Scientist: How does an antibody grip a surface that mixes exposed aspartates and glycine-rich backbone with aromatic and greasy side chains? That is the problem posed by this SH3b domain-containing protein from Lentzea aerocolonigenes.

The target sequence: MMNTLRKMANFAVVTAISATAVVASGGTANASVWQCDGGWCTTVLNRTPVHQYADGDGGAIYYYLDAGSVAELTCHGITVYLGRASGNAHGWISGRDLATGHDPNPNIPPCT

The starting antibody Fv, numbered sequentially along each chain: VH: QVQLVQSGGEVKKPGASVKVSCKASGYTFKNYEISWVRQAPGQGLEWMGWINYIDGFAKYAQKVQGRVSMTIDTHTSTANMELRSLRSDDTAVYYCAKHGYYGSSSSPTGGLEVWGQGTTVTVSS VL: DVVMTQSPLSLPVTLGQPASISCRSSQSLVSSKGNNWLSWFQQRPGQSPRRLIYKASNRVSGVPDRFSGSGSGTDFTLKISRVEAEDVGVYYCMQDGDLPNTFGGGTKVEIK

The two are predicted to dock like this:
């Protein structure tokens, strides 16, 4: 669902469709990062905001990712990732709330 | 060098539409947001909206909601802003400006770090 | 929307003397990591704005060191230690800690 509203949360409503097989990868002690359509996927460990700016701190919060959901990651910053919930807007997500293990995760390419 | 080059000035009648383009060079367009800001003669800066380049997600200022459309063409590295149902108080210089990020080795510095040269739109009967 | 209030509206200054411009926001611009998401812009007559300062106090590369920004939370200041003729123009503060991004009303600096 995509809505562009000026004064309300202008972010697309997150329609997270969590693939059950993806959740089963063992990410509790180790990174759980796998290739998915168009990039890399991981499990969200804690409810976490998707931010406007790449330091995971600044600008608007577009929306939140739910714990246990899948995040689609495009590239990494220093300790943040450009990513999204499927079907929603891209923004910056702190690696501390993702099952990426070491941040930046070595499998995910740097943002250029 | 990052550069934003805008289309030329236009004179329009009330009720018409205008489309201003903003072509980017010197960086990978897909990693940035573009904002549009306008300035009426003798007035301050007014934010009109922004668009995320990756997915085309946009947010518009309330004052222009319903009359404005912002798009990005990543193939040509061009952002476009269309303002419809023009009124005389839409007379302004229209700027595009990019929000800042230069890649994984740079900390973000915030918005509107590079500005286009401006496009003058005059609406008169 | 976050309201940004600048003062003064007009600032006549003698060449070589200091100038100080105030900006106040209707809500705190401090992020959870301590960053103040406040920028300062200069618009010379007939030109596009250019950014001078970001995150309240960081000078953009190429901006002369006579420009400095300070402040935190809701109160911010741009200072020019010794005004030069090329500093004539209108100065704007802007917050980008929330959407929509919003500007102050501007301060016109002119030589008296």
């Amino acid at each position: 669902m995509m809505n562009t509203l000026r004064k309300m949360a202008n972010f697309a409503v997150v329609t997270a469709i969590s693939a059950t097989a993806v959740v089963a990868s063992g990410g509790t002690a180790n990174a759980s990062v796998w290739q998915c359509d168009g990039g890399w996927c991981t499990t969200v460990l804690n409810r976490t905001p998707v931010h406007q700016y790449a330091d995971g701190d600044g600008g608007a919060i577009y929306y939140y990712l739910d714990a246990g959901s899948v995040a689609e990651l495009t590239c990494h910053g220093i300790t943040v990732y450009l990513g999204r919930a499927s079907g929603n807007a891209h923004g910056w997500i702190s690696g501390r709330d993702l099952a990426t293990g070491h941040d930046p995760n070595p499998n995910i390419p740097p943002c250029t | 060098q990052v550069q934003l080059v805008q289309s030329g000035g236009e004179v329009k009648k009330p009720g018409a539409s205008v489309k201003v383009s903003c072509k980017a060079s010197g960086y990978t367009f897909k990693n940035y947001e573009i904002s549009w800001v306008r300035q009426a003669p003798g007035q301050g800066l007014e934010w009109m909206g922004w668009i995320n380049y990756i997915d085309g997600f946009a947010k518009y200022a309330q004052k222009v909601q319903g009359r404005v459309s912002m798009t990005i063409d990543t193939h040509t590295s061009t952002a476009n802003m269309e303002l419809r149902s023009l009124r005389s108080d839409d007379t302004a210089v229209y700027y595009c400006a990019k929000h800042g990020y230069y890649g994984s080795s740079s900390s973000p510095t915030g918005g509107l770090e590079v500005w286009g040269q401006g496009t003058t739109v005059t609406v008169s009967s | 929307d976050v309201v940004m209030t600048q003062s003064p509206l007009s600032l006549p200054v003698t060449l070589g003397q200091p100038a100080s411009i105030s900006c106040r926001s209707s809500q705190s611009l401090v992020s959870s990591k301590g960053n103040n998401w406040l920028s300062w812009f200069q618009q010379r007559p007939g030109q596009s704005p250019r950014r001078l300062i970001y995150k309240a106090s960081n000078r953009v590369s190429g901006v002369p060191d006579r420009f400095s920004g300070s402040g935190s939370g809701t109160d911010f200041t741009l200072k020019i230690s010794r005004v030069e003729a090329e500093d004539v123009g209108v100065y704007y503060c802007m917050q980008d800690g929330d959407l929509p991004n919003t500007f102050g009303g501007g301060t016109k600096v002119e030589i008296k």

Colleague: The structures and effects here all come from prediction, and real binding may differ. Initially, the heavy chain meets target Q52, Y62, H90 and the C-terminus, the light chain surrounds target D57, and both reach target Y53. Each step is compared with the reference, the best design so far.

Scientist: Does the variant with heavy-chain P108N and light-chain L99Y bind more tightly than the starting design?

Colleague: No, it is predicted to bind about as tightly, so the reference stays. Asparagine keeps the proline's contact with target Y53 but lets go of A54 and D55. The tyrosine adds a hydrogen bond to target Q52 and leans against Y62, while bonds to the target's C-terminus disappear. Gains and losses may cancel.

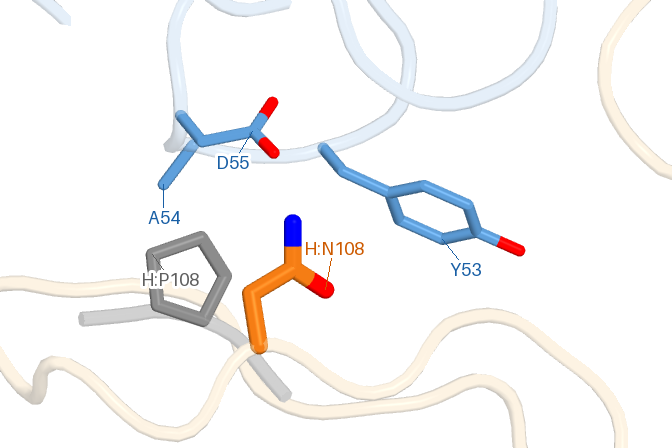
Heavy-chain P108N beside target Y53, A54 and D55, with the old side chain gray, the new one orange and target residues blue. Throughout, dashed lines are the polar contacts of just the one model drawn; the text goes by what most predictions agree on, which may be fewer bonds.

Scientist: How would you categorise heavy-chain N52R, I54L, S104A and P108V together?

Colleague: Affinity-neutral in the prediction, so none is kept. Leucine and valine preserve their predecessors' contacts, as similarly nonpolar replacements might. Arginine adds a hydrogen bond to target Y62, but the backbone bond from heavy-chain 104 to target C111 goes.

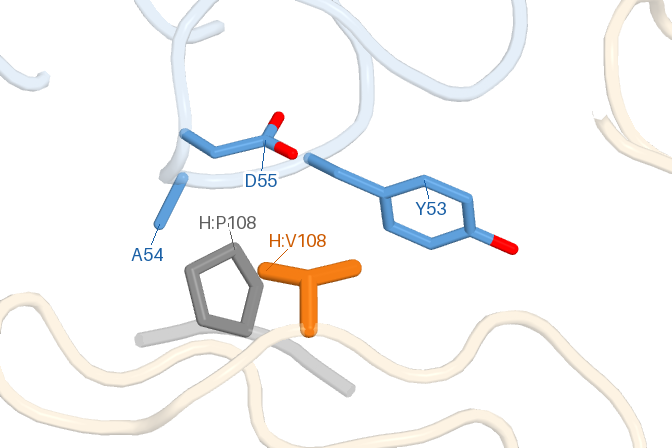
Heavy-chain P108V beside target Y53, A54 and D55.

Scientist: What happens to binding with heavy-chain K59W and G110F plus light-chain W37Y and G97F?

Colleague: It likely goes down, and the modelled placement is too uncertain to read contacts from. In the reference, light-chain W37 lies against target Y53, D55 and G58, and both glycines skim the target. Phenylalanines there might simply lack room.

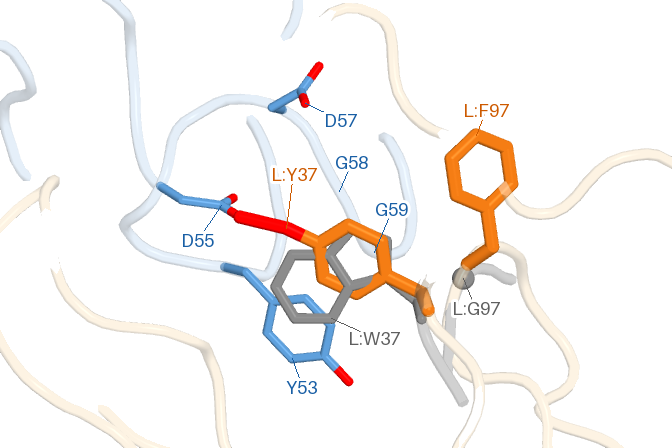
Light-chain W37Y and G97F with target Y53, D55, D57, G58 and G59.

Scientist: Could you help me understand how heavy-chain N31F and Y101V with light-chain S31R and N35G affect recognition?

Colleague: Predicted recognition improves greatly, and this becomes the reference. Heavy-chain 31 trades a hydrogen bond to target T112 for a ring nestled against C75, L82, W92 and C111, a hydrophobic patch suited to phenylalanine. Where the tyrosine had no stable contact, valine meets target Y53 and W92 and pairs backbones with A54.

Light-chain 31 switches from a serine bond with target D57 to arginine bonds with the backbone of D57 and G59, while the glycine gives up asparagine's bond to D57. Burying the patch and satisfying backbone groups plausibly both help, but no swap is isolated.

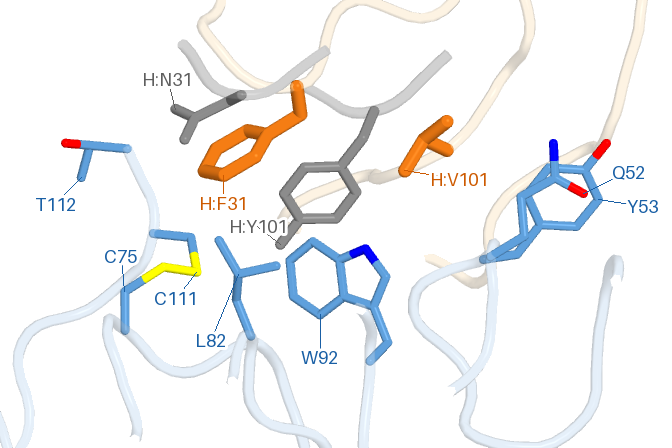
Heavy-chain N31F and Y101V among target Q52, Y53, C75, L82, W92, C111 and T112.

Scientist: What if we go with heavy-chain S104N and light-chain G97D?

Colleague: Predicted binding is roughly unchanged, so the reference stands. The asparagine only grazes target C111, and the aspartate, like the glycine, only brushes G59 and A60. Neither finds a real partner.

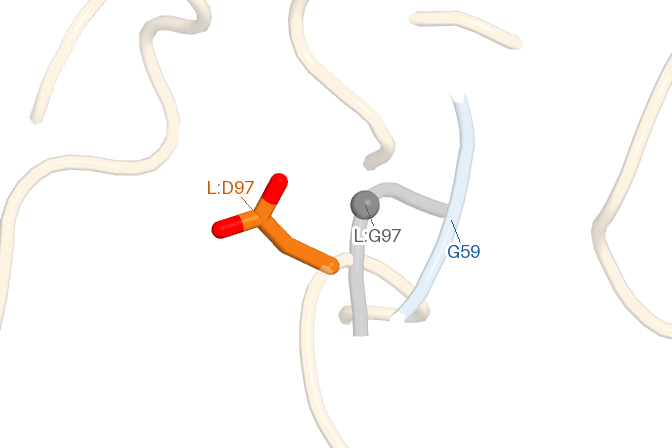
Light-chain G97D near target G59.

Scientist: Does the variant with heavy-chain V101T and light-chain L99Y bind more tightly than the reference?

Colleague: Yes, it is predicted to, and both swaps carry forward. Threonine, shaped much like valine, keeps the contact with target Y53 and the backbone bond to A54, though not W92. The tyrosine touches target A60 less than leucine does. Elsewhere, heavy-chain E33 settles against target Q52 and heavy-chain F57 against target Y62. The gain may be indirect, since the swapped residues' own contacts don't explain it.

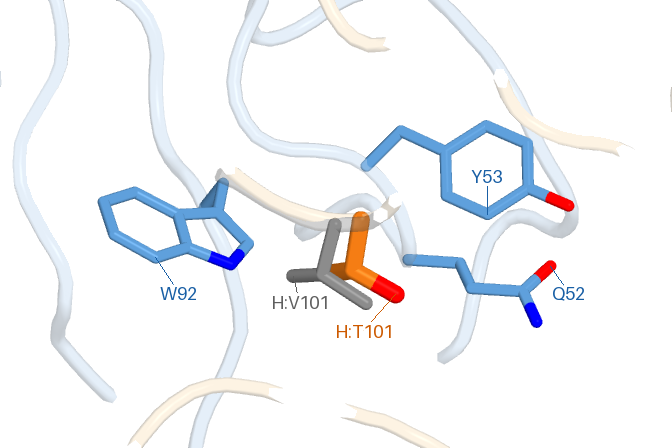
Heavy-chain V101T with target Q52, Y53 and W92.

Scientist: How would you categorise heavy-chain W50T and H99W with light-chain K33N and G97H?

Colleague: Strongly affinity-reducing, by prediction, with no trustworthy placement of the antibody. In the reference, heavy-chain W50 covers target Q52 and Y62, heavy-chain H99 hydrogen-bonds to target Y53, and light-chain K33 holds target D55 and D57. Disturbing all these together may be too much.

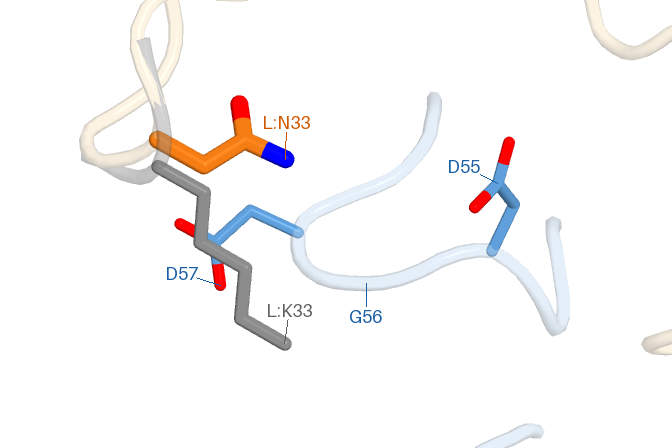
Light-chain K33N beside target D55, G56 and D57.

Scientist: What happens to binding with heavy-chain E33S, F57Y, S106T and P108S?

Colleague: It likely falls sharply. Serine at 33 seems too short for the glutamate's hydrogen bonds to target Q52 and Y62, and the tyrosine keeps target A89 but loses Y62. Position 106 leaves target I78, and 108 leaves Y53, A54 and D55. With losses so widespread, no single swap can be blamed.

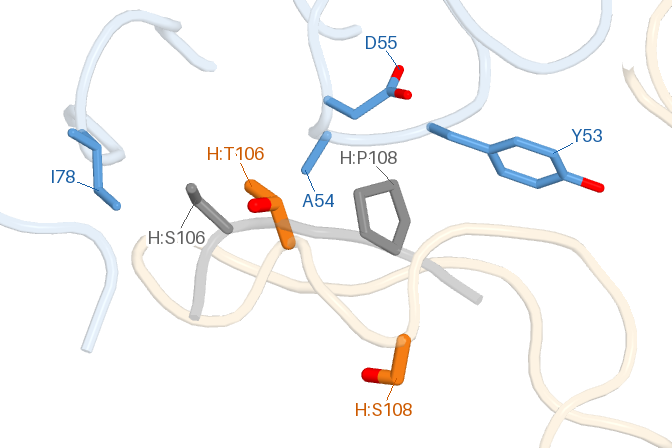
Heavy-chain P108S and S106T near target Y53, A54, D55 and I78.

Scientist: How do light-chain R31T and K33N affect recognition?

Colleague: Recognition is expected to suffer. Threonine rests against target D57 without arginine's bonds to the D57 and G59 backbone. Asparagine loses lysine's bonds to target D55 and D57 and merely skims G56. This acidic loop probably prefers long, positively charged hydrogen-bond donors.

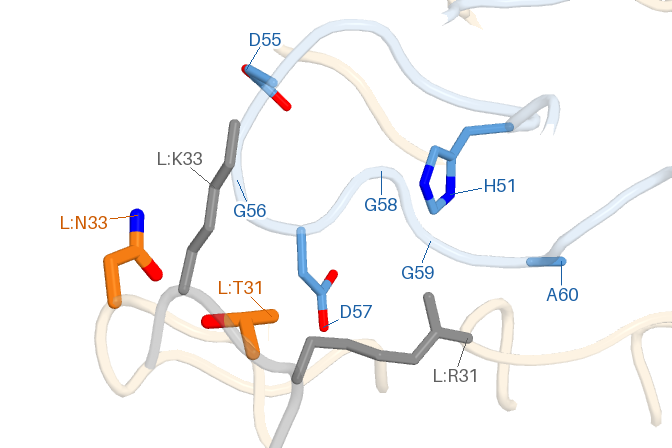
Light-chain R31T and K33N with target H51 and the loop from D55 to A60.

Scientist: And if we go with heavy-chain E113D and light-chain K33N?

Colleague: Modelled binding gets weaker. Heavy-chain 113 has no lasting target contact in either form, while the asparagine again forfeits the bonds to target D55 and D57. That points to losing the lysine, although heavy-chain contacts also rearrange, so an indirect effect of E113D remains possible.

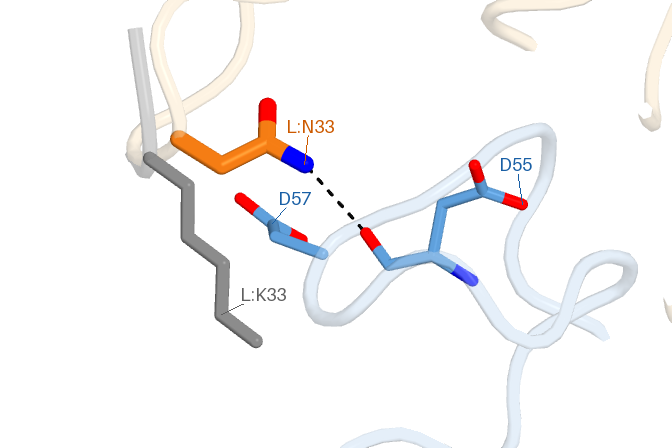
Light-chain K33N beside target D55 and D57.

Scientist: Does the variant with heavy-chain N52D and G110S plus light-chain W37H and G97N bind more tightly?

Colleague: No, far less tightly in the prediction. The new aspartate hydrogen-bonds to target H90, but heavy-chain D55 loses its own bonds to that residue. Histidine bonds to target D57 yet abandons tryptophan's contacts with Y53 and G58. The serine and asparagine remain marginal. New polar bonds seem a poor exchange for the established ones and a broad aromatic face.

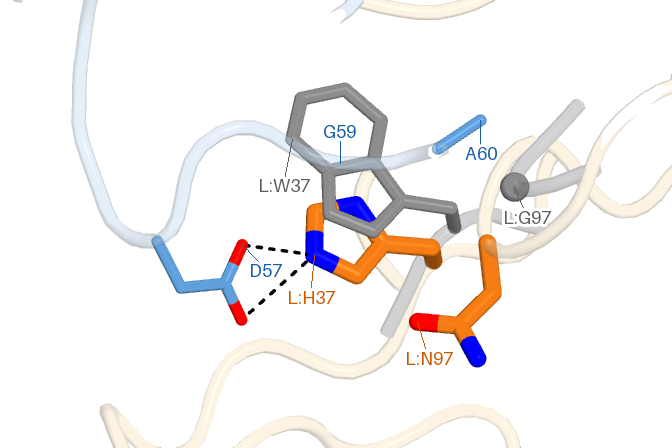
Light-chain W37H and G97N near target D57, G59 and A60, with the old binder laid onto the new pose.

Scientist: How would you categorise heavy-chain I54F, P108T and G110S with light-chain S32P?

Colleague: Markedly affinity-reducing, as computed. Phenylalanine keeps target H90 but loses L82, and neighbouring heavy-chain F31 slips off target C75 and C111, perhaps through crowding. Threonine loses the contacts with target Y53, A54 and D55, though the new serine meets Y53. Proline, with neither a hydroxyl nor a backbone NH, drops light-chain S32's bonds to target D57.

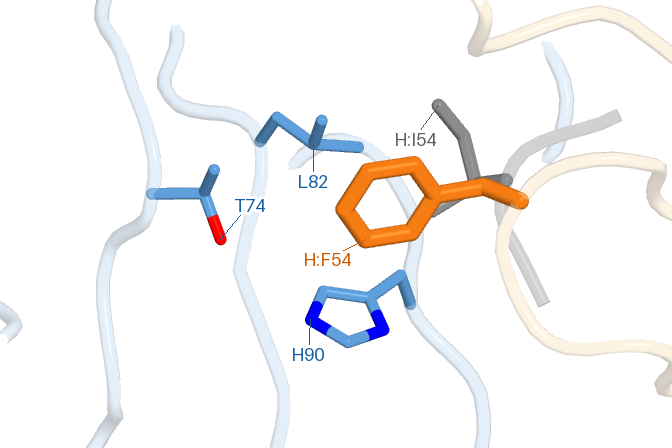
Heavy-chain I54F among target T74, L82 and H90.

Scientist: What happens to binding with heavy-chain F57M, S105P and P108S plus light-chain K33T?

Colleague: It likely drops steeply. Methionine holds target A89 but not Y62, serine at 108 retains only A54, and threonine touches D57 without lysine's hydrogen bonds. The new proline gains contact with target I78, and light-chain K55 forms a salt bridge with target D55, but apparently neither compensates.

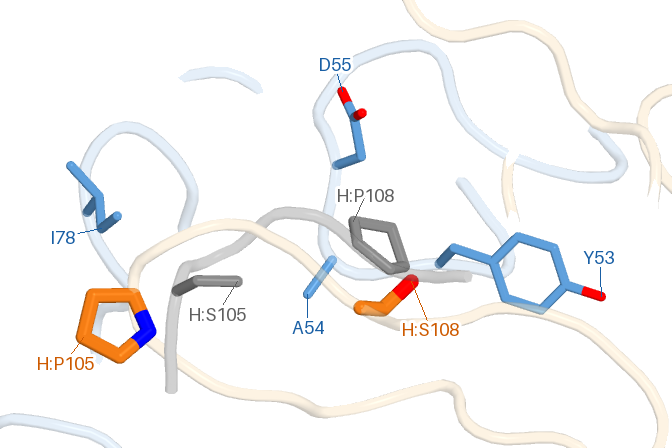
Heavy-chain P108S and S105P near target Y53, A54, D55 and I78.

Scientist: Help me understand the effect on recognition of heavy-chain E33D and T101P with light-chain R31S and Y99L.

Colleague: Predicted recognition suffers badly, and the antibody shifts position. The shorter aspartate still bonds to target Y62 but misses Q52. Proline loses target Y53 and the backbone bond to A54, perhaps because it has no NH to donate. On the light chain, serine bonds to target D57 but no longer to G59, while leucine gains contact with A60 and Y62.

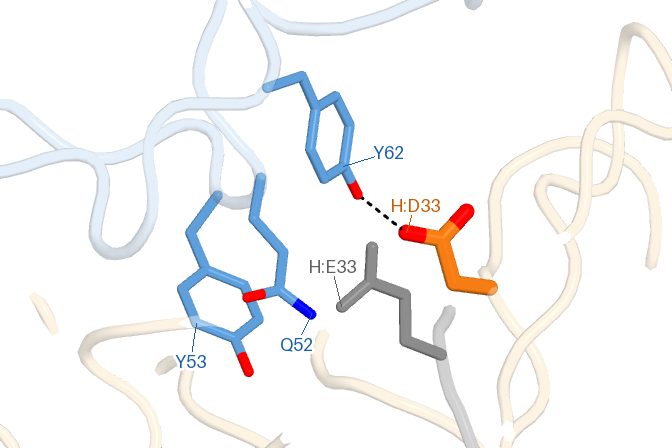
Heavy-chain E33D beside target Q52, Y53 and Y62.

Scientist: What if we go with heavy-chain F57I and light-chain G97K?

Colleague: Binding is expected to weaken, even though the lysine gains a backbone bond with target A60. Isoleucine keeps target A89 but loses Y62, as tyrosine and methionine do here. Phenylalanine may fit best between the two, though that swap is never made alone.

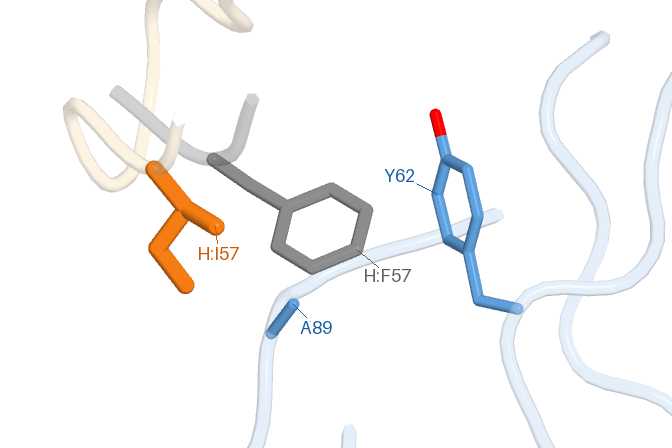
Heavy-chain F57I beside target Y62 and A89.

Scientist: Does the variant with heavy-chain G100A and light-chain R31T bind more tightly?

Colleague: No, less tightly, as modelled. Threonine again lacks arginine's bonds to the backbone of target D57 and G59. Alanine only just reaches target Y53, while heavy-chain H99 loses its bond to that tyrosine and heavy-chain Y102 its bond to target C111. The added methyl may disturb the loop, so either swap could contribute.

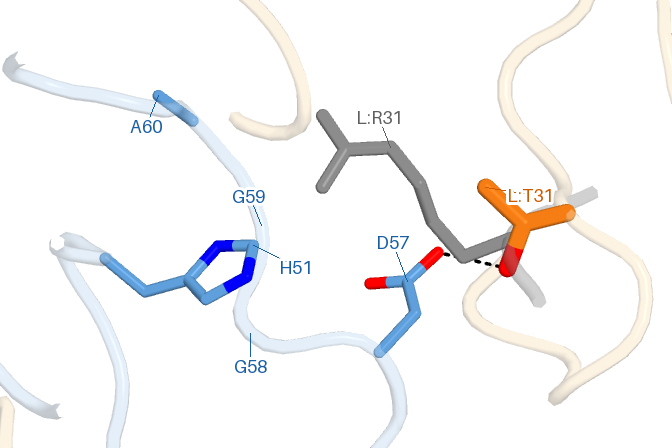
Light-chain R31T with target H51, D57, G58, G59 and A60.

Scientist: Which design comes out best overall?

Colleague: The reference from the sixth step, carrying heavy-chain N31F and Y101T and light-chain S31R, N35G and L99Y. It is predicted to bind far better than the start, with moderate confidence in the interface.

Its sequence: VH: QVQLVQSGGEVKKPGASVKVSCKASGYTFKFYEISWVRQAPGQGLEWMGWINYIDGFAKYAQKVQGRVSMTIDTHTSTANMELRSLRSDDTAVYYCAKHGTYGSSSSPTGGLEVWGQGTTVTVSS VL: DVVMTQSPLSLPVTLGQPASISCRSSQSLVRSKGGNWLSWFQQRPGQSPRRLIYKASNRVSGVPDRFSGSGSGTDFTLKISRVEAEDVGVYYCMQDGDYPNTFGGGTKVEIK

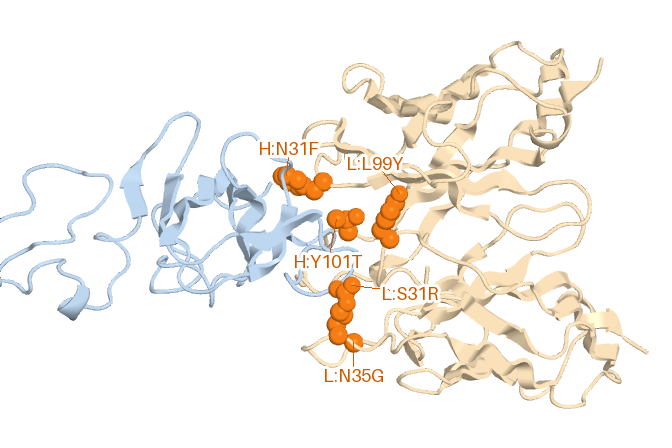
The whole final complex, with the target pale blue, the binder pale orange and side chains that differ from the start as orange spheres.

Scientist: So what does this target want from a binder?

Colleague: The predictions favor hydrophobic cover on one side and hydrogen-bond donors on the other, though grouped swaps make each assignment an inference. On the heavy chain, they favor phenylalanine at 31 against target C75, L82 and C111, an aliphatic residue at 54 against L82 and H90, and aspartate at 55 bonding to H90. Around target Y62, they favor heavy-chain W50, F57 and an E33 long enough to reach target Q52 too.

Target Y53 and its neighbours suit heavy-chain H99, P108 and a compact, branched residue at 101, together with light-chain W37 and D96. The acidic loop around target D57 suits light-chain R31, S32 and K33.

The models argue against shortening those basic residues or the glutamate, putting proline where the backbone makes hydrogen bonds, and giving up aromatic contacts for scattered new polar ones.